# Side-chain swaps in a nanobody against ribosomal protein bS6

The target is the bacterial small ribosomal subunit protein bS6.

Target sequence: MMKNYENLLILDPGLGEEEVNKEIAGIAETVSKYKGKVETTNIWGKRVFAYPIKEKNEGFYVLLGMKLLPESIGKIKKELDLKSKILRYSILNKD

Starting nanobody, numbered sequentially rather than by an antibody scheme: EVQLVESGGGLVQPGGSLTLSCAASGSISSLPFLAWYRQAPGKKRELVAEIIGSRFIHYMDSVKGRFTISRDNAKNSVYLQMNSLRAEDTAVYYCAAASAGYYLPGYHHWGQGTLVTVSS

In silico complex, binder last:
């Protein structure tokens, strides 16, 4: 049964607007591969971190609203772990 | 322009508790980044806790397990519950917020601060 999730993404600060959109589209493809769907996208922009992440001092913050099968979360995380432009991500159940 | 006003500071004994409140003059529902910072005399201002969106939370290591940040959008308020207070927690505590935007660095809305003194 599909559930509602939020995915907070922190992306490489060197990305321009088109590159951020391309990364989001790639993540949406990954989610679709496991029968999920990205419902909403909020691009919150580039920010200086309050604490270092992977020796970077800033990154792009993006929030995705997603409908996912709970059993697909592990597989989606494994694929996100391979994406070099994602500095950090977190997925939380909204339900 | 969002105005932030902290309250709840005071004198407390080691091991005690305080709840800090930060009231915003405008809606915080559109502010994805909310935080508490503190500054002790002679030290740099440092992040204590940060809440991003509704539930993505980070704490500095020395307060993890003792402090809890929360937000209440209906009351336009941010809270910091501080338990098991220690002398090293003595500082002026600041509420901070940031809006979304491609070009907005760091936190750019700041309160005036509330003093917390932990002393026998």
């Amino acid at each position: 049964m599909m559930k509602n999730y939020e995915n907070l993404l922190i992306l490489d600060p060197g990305l321009g607007e088109e590159e951020v959109n391309k990364e989001i589209a790639g993540i949406a493809e990954t989610v679709s591969k496991y029968k999920g769907k990205v419902e909403t996208t909020n691009i919150w922009g580039k920010r200086v971190f309050a604490y270092p992440i992977k020796e970077k001092n800033e990154g792009f913050y993006v929030l995705l609203g997603m409908k996912l099968l709970p059993e697909s979360i592990g597989k989606i995380k494994k694929e996100l772990d391979l994406k070099s432009k994602i500095l950090r991500y977190s997925i939380l159940n909204k339900d | 322009e969002v105005q932030l006003v902290e309250s709840g500071g005071g004198l407390v004994q080691p091991g005690g508790s305080l709840t800090l409140s930060c009231a915003a003059s405008g809606s915080i529902s559109s502010l994805p980044f909310l935080a508490w910072y503190r500054q002790a005399p002679g030290k740099k201002r440092e992040l204590v806790a940060e809440i991003i969106g509704s539930r993505f939370i980070h704490y500095m290591d020395s307060v993890k397990g003792r402090f809890t940040i929360s937000r209440d959008n209906a009351k336009n308020s941010v809270y910091l519950q501080m338990n098991s207070l220690r002398a090293e927690d003595t500082a002026v505590y600041y509420c901070a917020a940031a809006s979304a935007g491609y070009y907005l660095p760091g936190y750019h809305h700041w309160g005036q601060g509330t003093l917390v003194t932990v002393s026998s």

All structures and outcomes here are computed predictions, untested by experiment.

## Contacts across the binding loops

Step 1 changes binder glycine 53 to aspartate, phenylalanine 56 to tyrosine and tyrosine 107 to phenylalanine. Phe56 rests on a target patch of Glu6, Leu8, Leu63, Ser90 and Leu92, while Gly53 grazes target Trp44 and Tyr107 grazes target Arg47. The variant is predicted to be a far worse binder than the starting design, which is retained. No reliable pose emerges, possibly because the added polar groups are costly to bury.

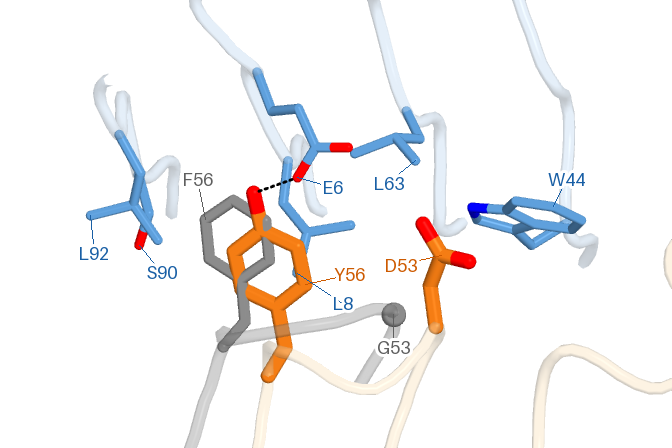
Phenylalanine 56 to tyrosine and glycine 53 to aspartate near target Leu8 and Trp44, with old side chains gray, new ones orange and target residues blue. These views use one predicted model apiece and draw its polar contacts as dashes; only those that persist from model to model count as bonds in the text.

Step 2 swaps proline 32 to valine, histidine 58 to phenylalanine and glycine 101 to valine. Pro32 and His58 touch target Trp44 and Tyr51 respectively, and Gly101 shares a backbone hydrogen bond with Trp44. Predicted recognition of the target is poorer, and the swaps are dropped. The binder's placement is uncertain, so contacts offer no explanation.

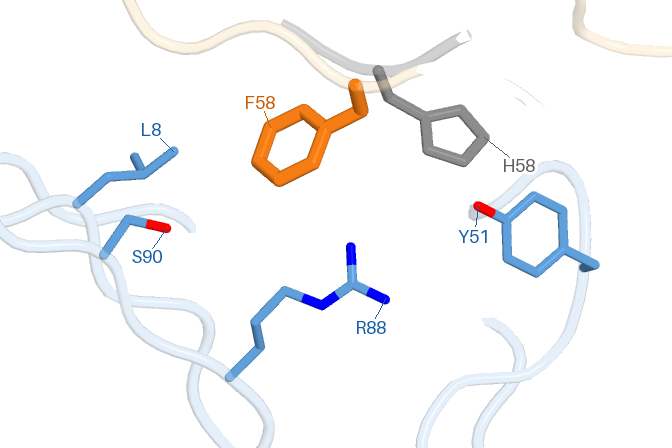
Histidine 58 to phenylalanine near target Tyr51 and Arg88.

Step 3 changes histidine 58 to glutamate, tyrosine 102 to arginine and leucine 104 to isoleucine. His58 meets target Tyr51, Tyr102 lies against target Glu17, Ile43 and Phe60, and Leu104 brushes target Lys46 and Arg47. Together the swaps are predicted to improve binding, and all are carried forward. Binder Glu58 forms a salt bridge with target Arg88. Arg102 and Ile104 bond backbone to backbone with target Lys46, and Ile104 does likewise with target Val48 while leaning on Arg47. Binder Tyr107 and Leu47 also gain contacts. Charge pairing and strand-like backbone pairing may both contribute.

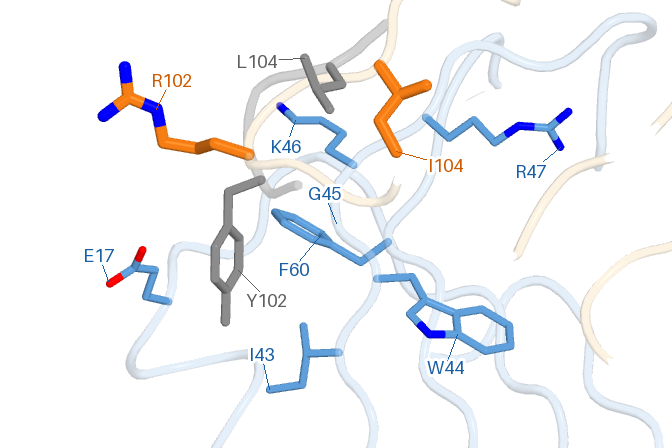
Tyrosine 102 to arginine and leucine 104 to isoleucine near target Ile43, Lys46 and Arg47.

Step 4 swaps glycine 101 to lysine, tyrosine 103 to tryptophan and isoleucine 104 to asparagine. Gly101 and Ile104 pair with the target backbone, while Tyr103 touches target Lys46 and Val48 and hydrogen-bonds to the target's Glu58. The modelled effect on binding is unfavorable, so the step 3 design stays. The pose shifts, with Trp103 against target Glu17, Val20, Ile43 and Phe60. Asn104 takes over the bond to target Trp44, suggesting that CDR3 slips out of register.

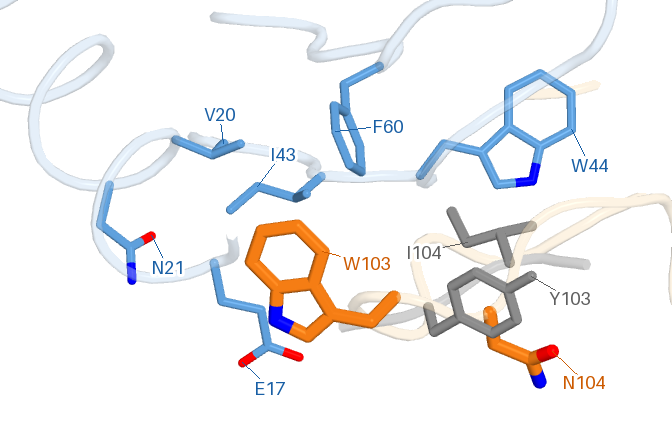
Tyrosine 103 to tryptophan and isoleucine 104 to asparagine near target Trp44 and Phe60, with the old binder overlaid on the new pose.

## CDR2 and the face of the target sheet

Step 5 changes glutamate 50 to leucine, arginine 55 to lysine and phenylalanine 56 to leucine. Glu50 forms a salt bridge with target Arg47, Arg55 touches target Leu92 and bonds to the Asn93 backbone, and Phe56 covers its patch. The computed verdict is much worsened binding, and the swaps are discarded. No dependable pose remains, perhaps because a charge pair and an aromatic ring disappear together.

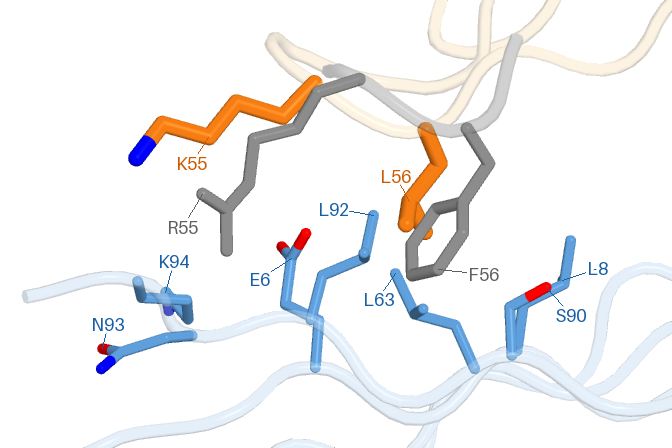
Phenylalanine 56 to leucine and arginine 55 to lysine near target Leu8, Leu92 and Asn93.

Step 6 swaps isoleucine 57 to threonine, at a binder position with no persistent target contact. The variant is a better predicted binder than the best design so far and replaces it. Thr57 has no stable contact either, and binder Leu47 leaves target Ala50 and Tyr51. These contacts do not explain the gain.

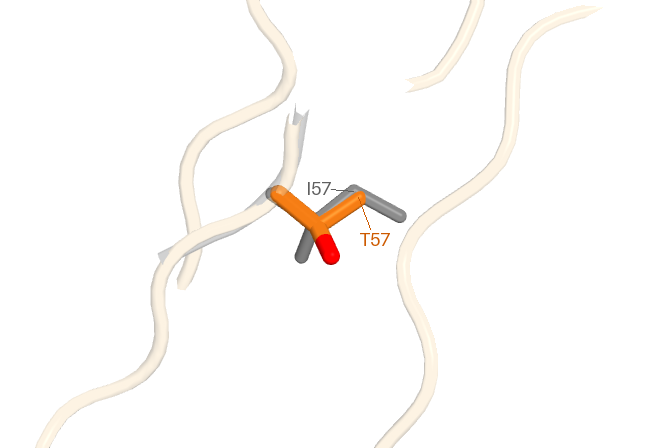
Isoleucine 57 to threonine, with no target residue near enough to draw.

Step 7 changes phenylalanine 56 to asparagine, isoleucine 104 to glutamate and proline 105 to isoleucine. Phe56 covers the target's leucines, Ile104 runs along target Lys46 to Val48, and Pro105 skims Val48. Predicted recognition is far poorer, and nothing is kept. In a shifted pose, Asn56 touches target Leu8 and bonds to Ser90, but CDR3 loses backbone pairing. Polar side chains probably replace the hydrophobic ones poorly.

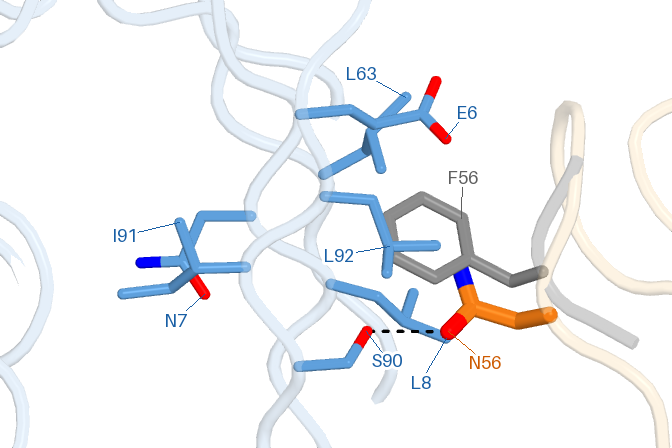
Phenylalanine 56 to asparagine near target Leu8 and Ser90.

Step 8 swaps only phenylalanine 56 to methionine, on the same target patch. This is expected to impair binding severely, so Phe56 stays. Met56 keeps target Leu8 but turns toward Ile10, Arg88 and Tyr89, and binder Arg55 loses its bond to target Asn93. The patch seems to need the ring's shape as well as its hydrophobicity.

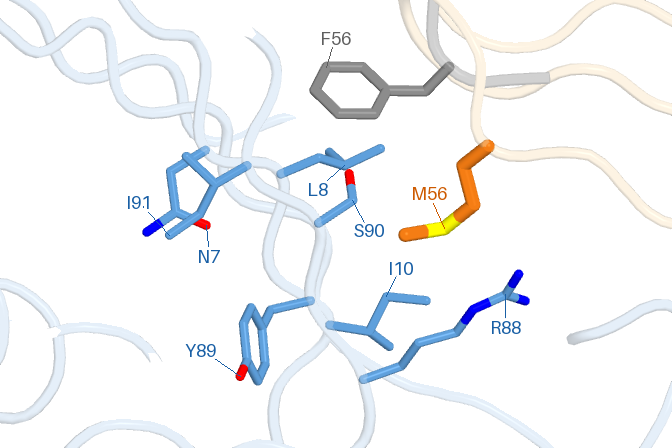
Phenylalanine 56 to methionine near target Leu8, Ile10, Arg88 and Tyr89.

## The target strand from Trp44 to Val48

Step 9 changes proline 32 to tyrosine, arginine 55 to leucine and arginine 102 to tyrosine. The old residues contact target Trp44, Asn93 and Lys46 respectively. The predicted effect is strongly unfavorable, and the swaps are set aside. Tyr32 and Leu55 find new packing, but the pose shifts and Tyr102 returns to target Glu17 and Ile43. Lost CDR3 backbone bonds may outweigh the added contacts.

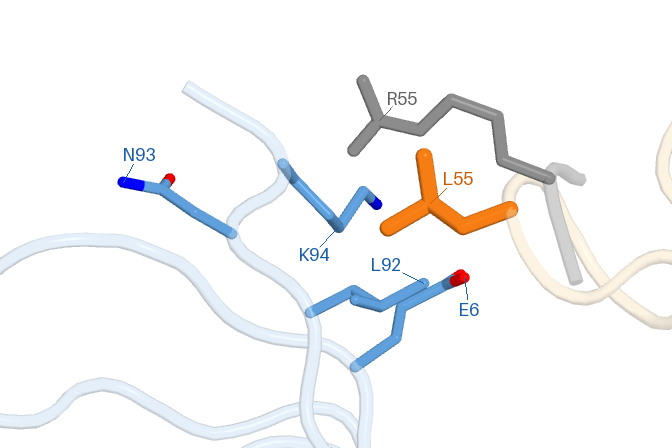
Arginine 55 to leucine near target Leu92, Asn93 and Lys94.

Step 10 swaps isoleucine 104 to leucine, where Ile104 pairs with target Lys46 and Val48 and presses against Arg47. In the prediction, binding worsens greatly, so Ile104 remains. Leu104 only brushes the strand, and binder Tyr107 loses its bond to target Arg47. Isoleucine branches next to the backbone, which likely favors the extended shape needed for pairing.

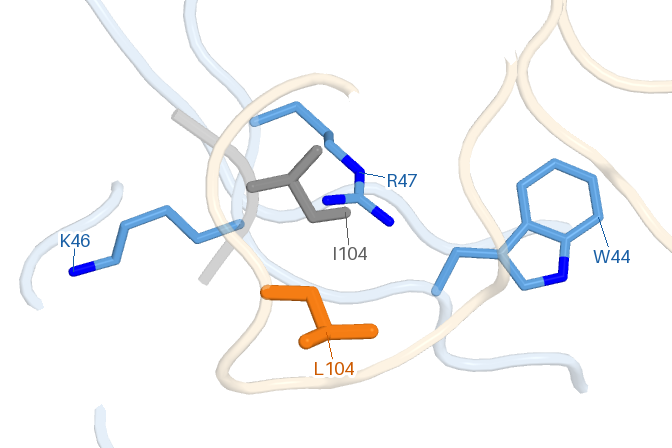
Isoleucine 104 to leucine near target Lys46 and Arg47.

## The charged pairs

Step 11 changes binder glutamate 50 to aspartate, phenylalanine 56 to asparagine and glutamate 58 to tyrosine. The glutamates pair with target Arg47 and Arg88, and Phe56 sits on the leucine patch. The variant is modelled as a far worse binder than the best design so far and is dropped. It has no well-defined pose, plausibly because charge pairing and packing are both disturbed.

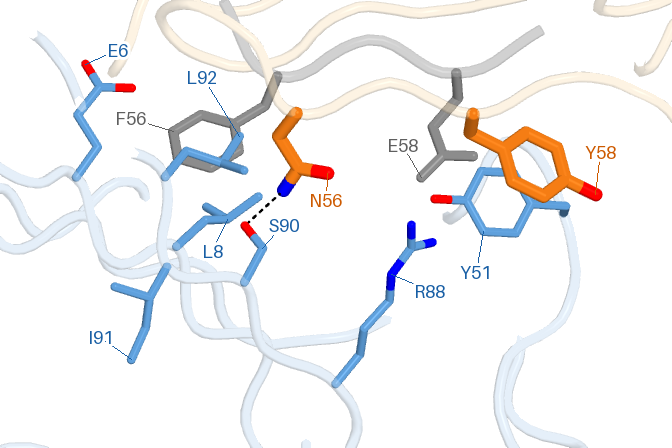
Phenylalanine 56 to asparagine and glutamate 58 to tyrosine near target Leu8, Tyr51 and Arg88.

Step 12 swaps glutamate 50 to histidine, glutamate 58 to arginine and alanine 100 to arginine, altering the same salt bridges and a contact with target Trp44. Computed recognition is much poorer, and the swaps are not adopted. The binder docks differently, pairing Arg58 with target Glu6 and Arg100 with target Glu55, while Arg58 lies near the like-charged target Lys94. A more positive surface probably suits the original site's arginines poorly.

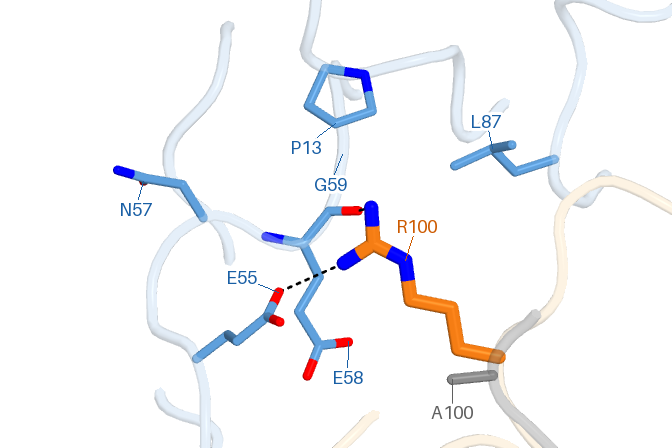
Alanine 100 to arginine near target Glu55 and Glu58, with the old binder overlaid on the new pose.

## CDR3 beside target Lys46 and Val48

Step 13 changes glycine 53 to alanine, alanine 100 to glycine and tyrosine 103 to valine. Ala100 and, faintly, Gly53 touch target Trp44, while Tyr103 lies over target Lys46 and Val48. The set is expected to impair binding greatly and is discarded. Ala53 reaches target Leu63, but Val103 has no lasting contact and the neighboring backbone bonds to Lys46 vanish. The tyrosine may brace that pairing.

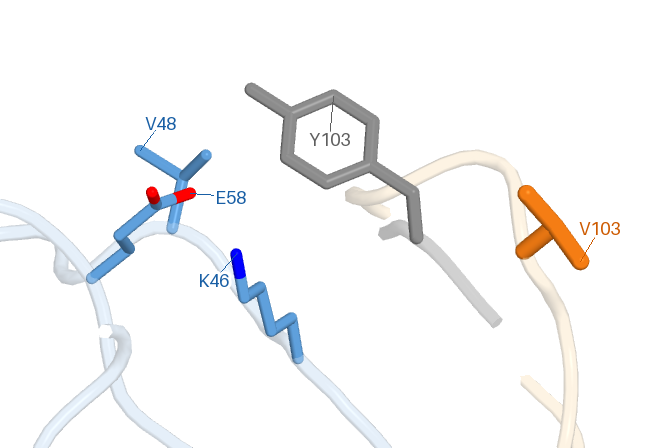
Tyrosine 103 to valine near target Lys46, Val48 and Glu58.

Step 14 swaps tyrosine 103 to phenylalanine, removing only the hydroxyl from the ring on target Lys46 and Val48. The modelled effect is highly unfavorable, so Tyr103 stays. The pose shifts, Phe103 disengages and binder Ile104 loses its backbone bonds. The hydroxyl may orient the ring, although its bond to target Glu58, seen in the step 3 design, is not evident in the best design so far.

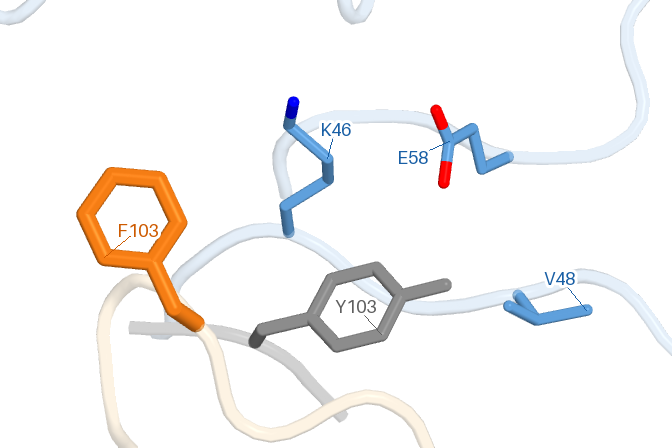
Tyrosine 103 to phenylalanine near target Lys46, Val48 and Glu58.

Step 15 changes proline 105 to isoleucine, at a glancing contact with target Val48. The predicted verdict is sharply worsened binding, and Pro105 is retained. Contacts are essentially unchanged and give no reason, though proline's rigidity may help shape the loop.

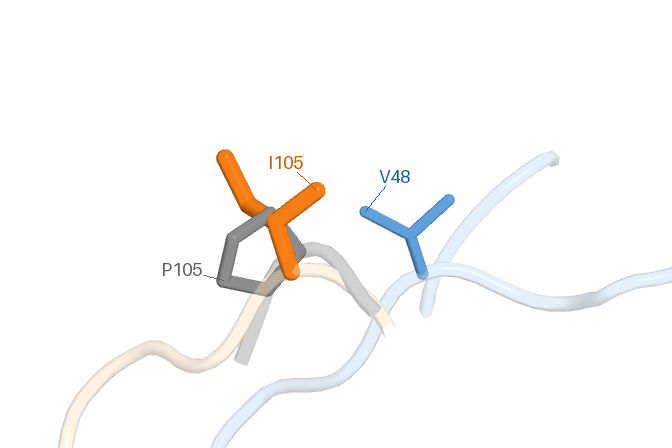
Proline 105 to isoleucine beside target Val48.

## Aromatic and aliphatic contacts

Step 16 swaps isoleucine 52 to lysine, where Ile52 nestles among target Leu8, Trp44 and Tyr61. The variant is a far worse predicted binder than the best design so far and is rejected. It cannot be placed reliably, probably because this hydrophobic site disfavors a buried charge.

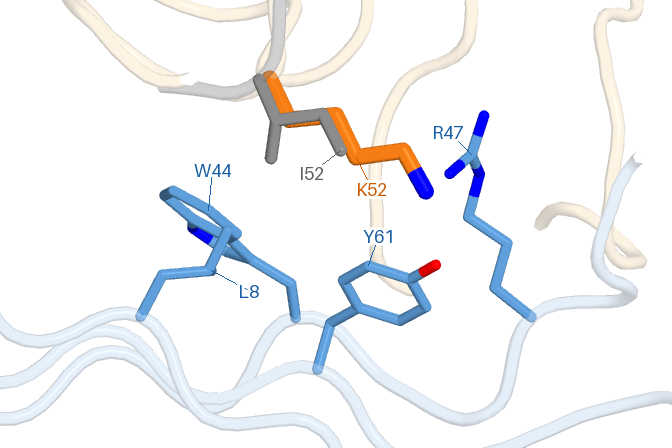
Isoleucine 52 to lysine near target Leu8, Trp44 and Tyr61, with the variant overlaid on the earlier pose.

Step 17 changes tyrosine 103 to tryptophan, enlarging the ring on target Lys46 and Val48. Predicted recognition is far poorer, so tyrosine stays. No convincing pose forms. Given the valine and phenylalanine variants, the position appears to need tyrosine's particular size and polar tip.

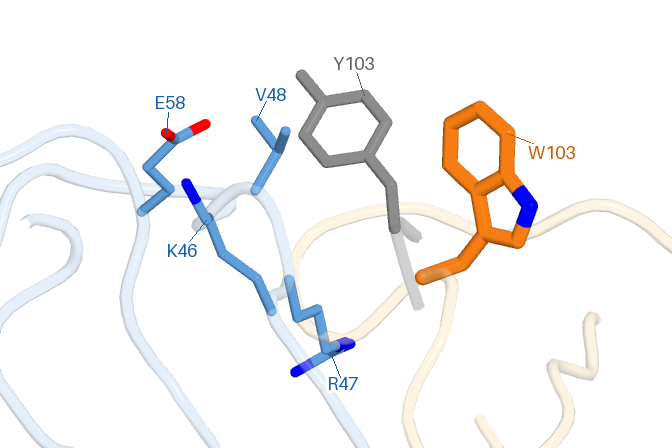
Tyrosine 103 to tryptophan near target Lys46 and Val48, with the variant overlaid on the earlier pose.

Step 18 swaps phenylalanine 33 to valine, glutamate 58 to aspartate and proline 105 to arginine. Phe33 spans target Trp44, Arg47 and Tyr61, binder Glu58 pairs with target Arg88, and Pro105 grazes target Val48. The swaps are expected to impair binding heavily and are dropped. In a shifted pose, Val33 keeps only Trp44, Asp58 and Arg105 hold no regular contact, and CDR3 loses backbone bonds. The shorter side chains at 33 and 58 may lack the necessary reach.

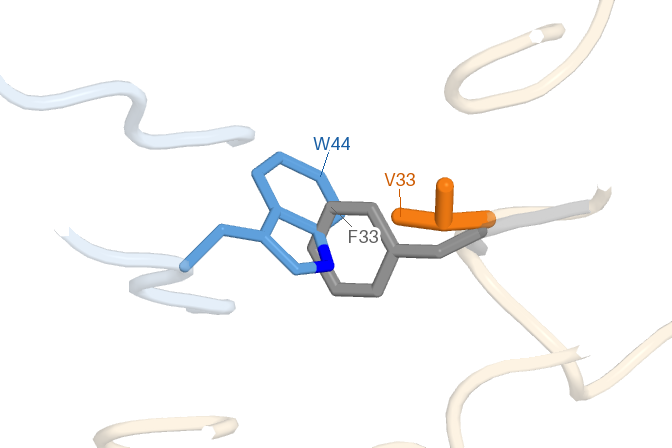
Phenylalanine 33 to valine near target Trp44, with the old binder overlaid on the new pose.

Step 19 changes phenylalanine 33 to lysine, phenylalanine 56 to valine and glycine 101 to tryptophan. The rings cover the target's Trp44 region and leucine patch, and Gly101 bonds to the Trp44 backbone. The computed effect is very unfavorable, and none is kept. The pose is unresolved, perhaps through lost aromatic packing and crowding at the strand.

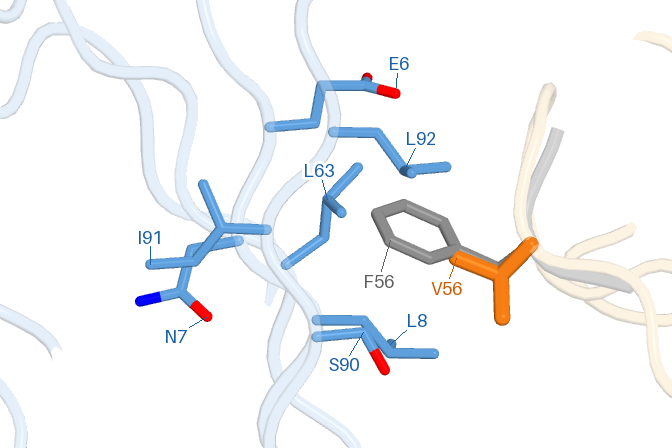
Phenylalanine 56 to valine near target Leu8, Leu63 and Leu92, with the variant overlaid on the earlier pose.

## The whole interface

The best design overall comes from step 6 and is predicted to bind far better than the start. It carries isoleucine 57 to threonine, histidine 58 to glutamate, tyrosine 102 to arginine and leucine 104 to isoleucine, and its interface is modelled with confidence.

Final sequence: EVQLVESGGGLVQPGGSLTLSCAASGSISSLPFLAWYRQAPGKKRELVAEIIGSRFTEYMDSVKGRFTISRDNAKNSVYLQMNSLRAEDTAVYYCAAASAGRYIPGYHHWGQGTLVTVSS

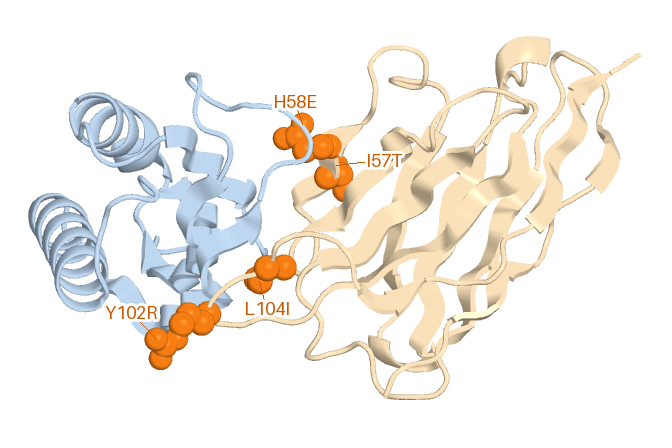
The final complex, with the target pale blue, the binder pale orange and side chains that differ from the start as orange spheres.

The predictions favor a hydrophobic center flanked by acidic residues. Binder Phe56 covers target Leu8, Leu63 and Leu92, while binder Phe33 and Ile52 meet target Trp44 and Tyr61. Binder Glu50 and Glu58 pair with target Arg47 and Arg88, although neither is tested alone. Threonine is preferred to isoleucine at binder position 57, for reasons that remain unclear.

They also favor a CDR3 whose backbone pairs with target Trp44, Lys46 and Val48 through Gly101, Arg102 and Ile104. Single swaps support tyrosine at 103, beta-branched isoleucine at 104 and proline at 105. The changes to avoid are charge at 52, replacement of Phe56, loss of the glutamates and anything that disturbs the CDR3 pairing, where even tyrosine to phenylalanine or isoleucine to leucine carries a large predicted cost.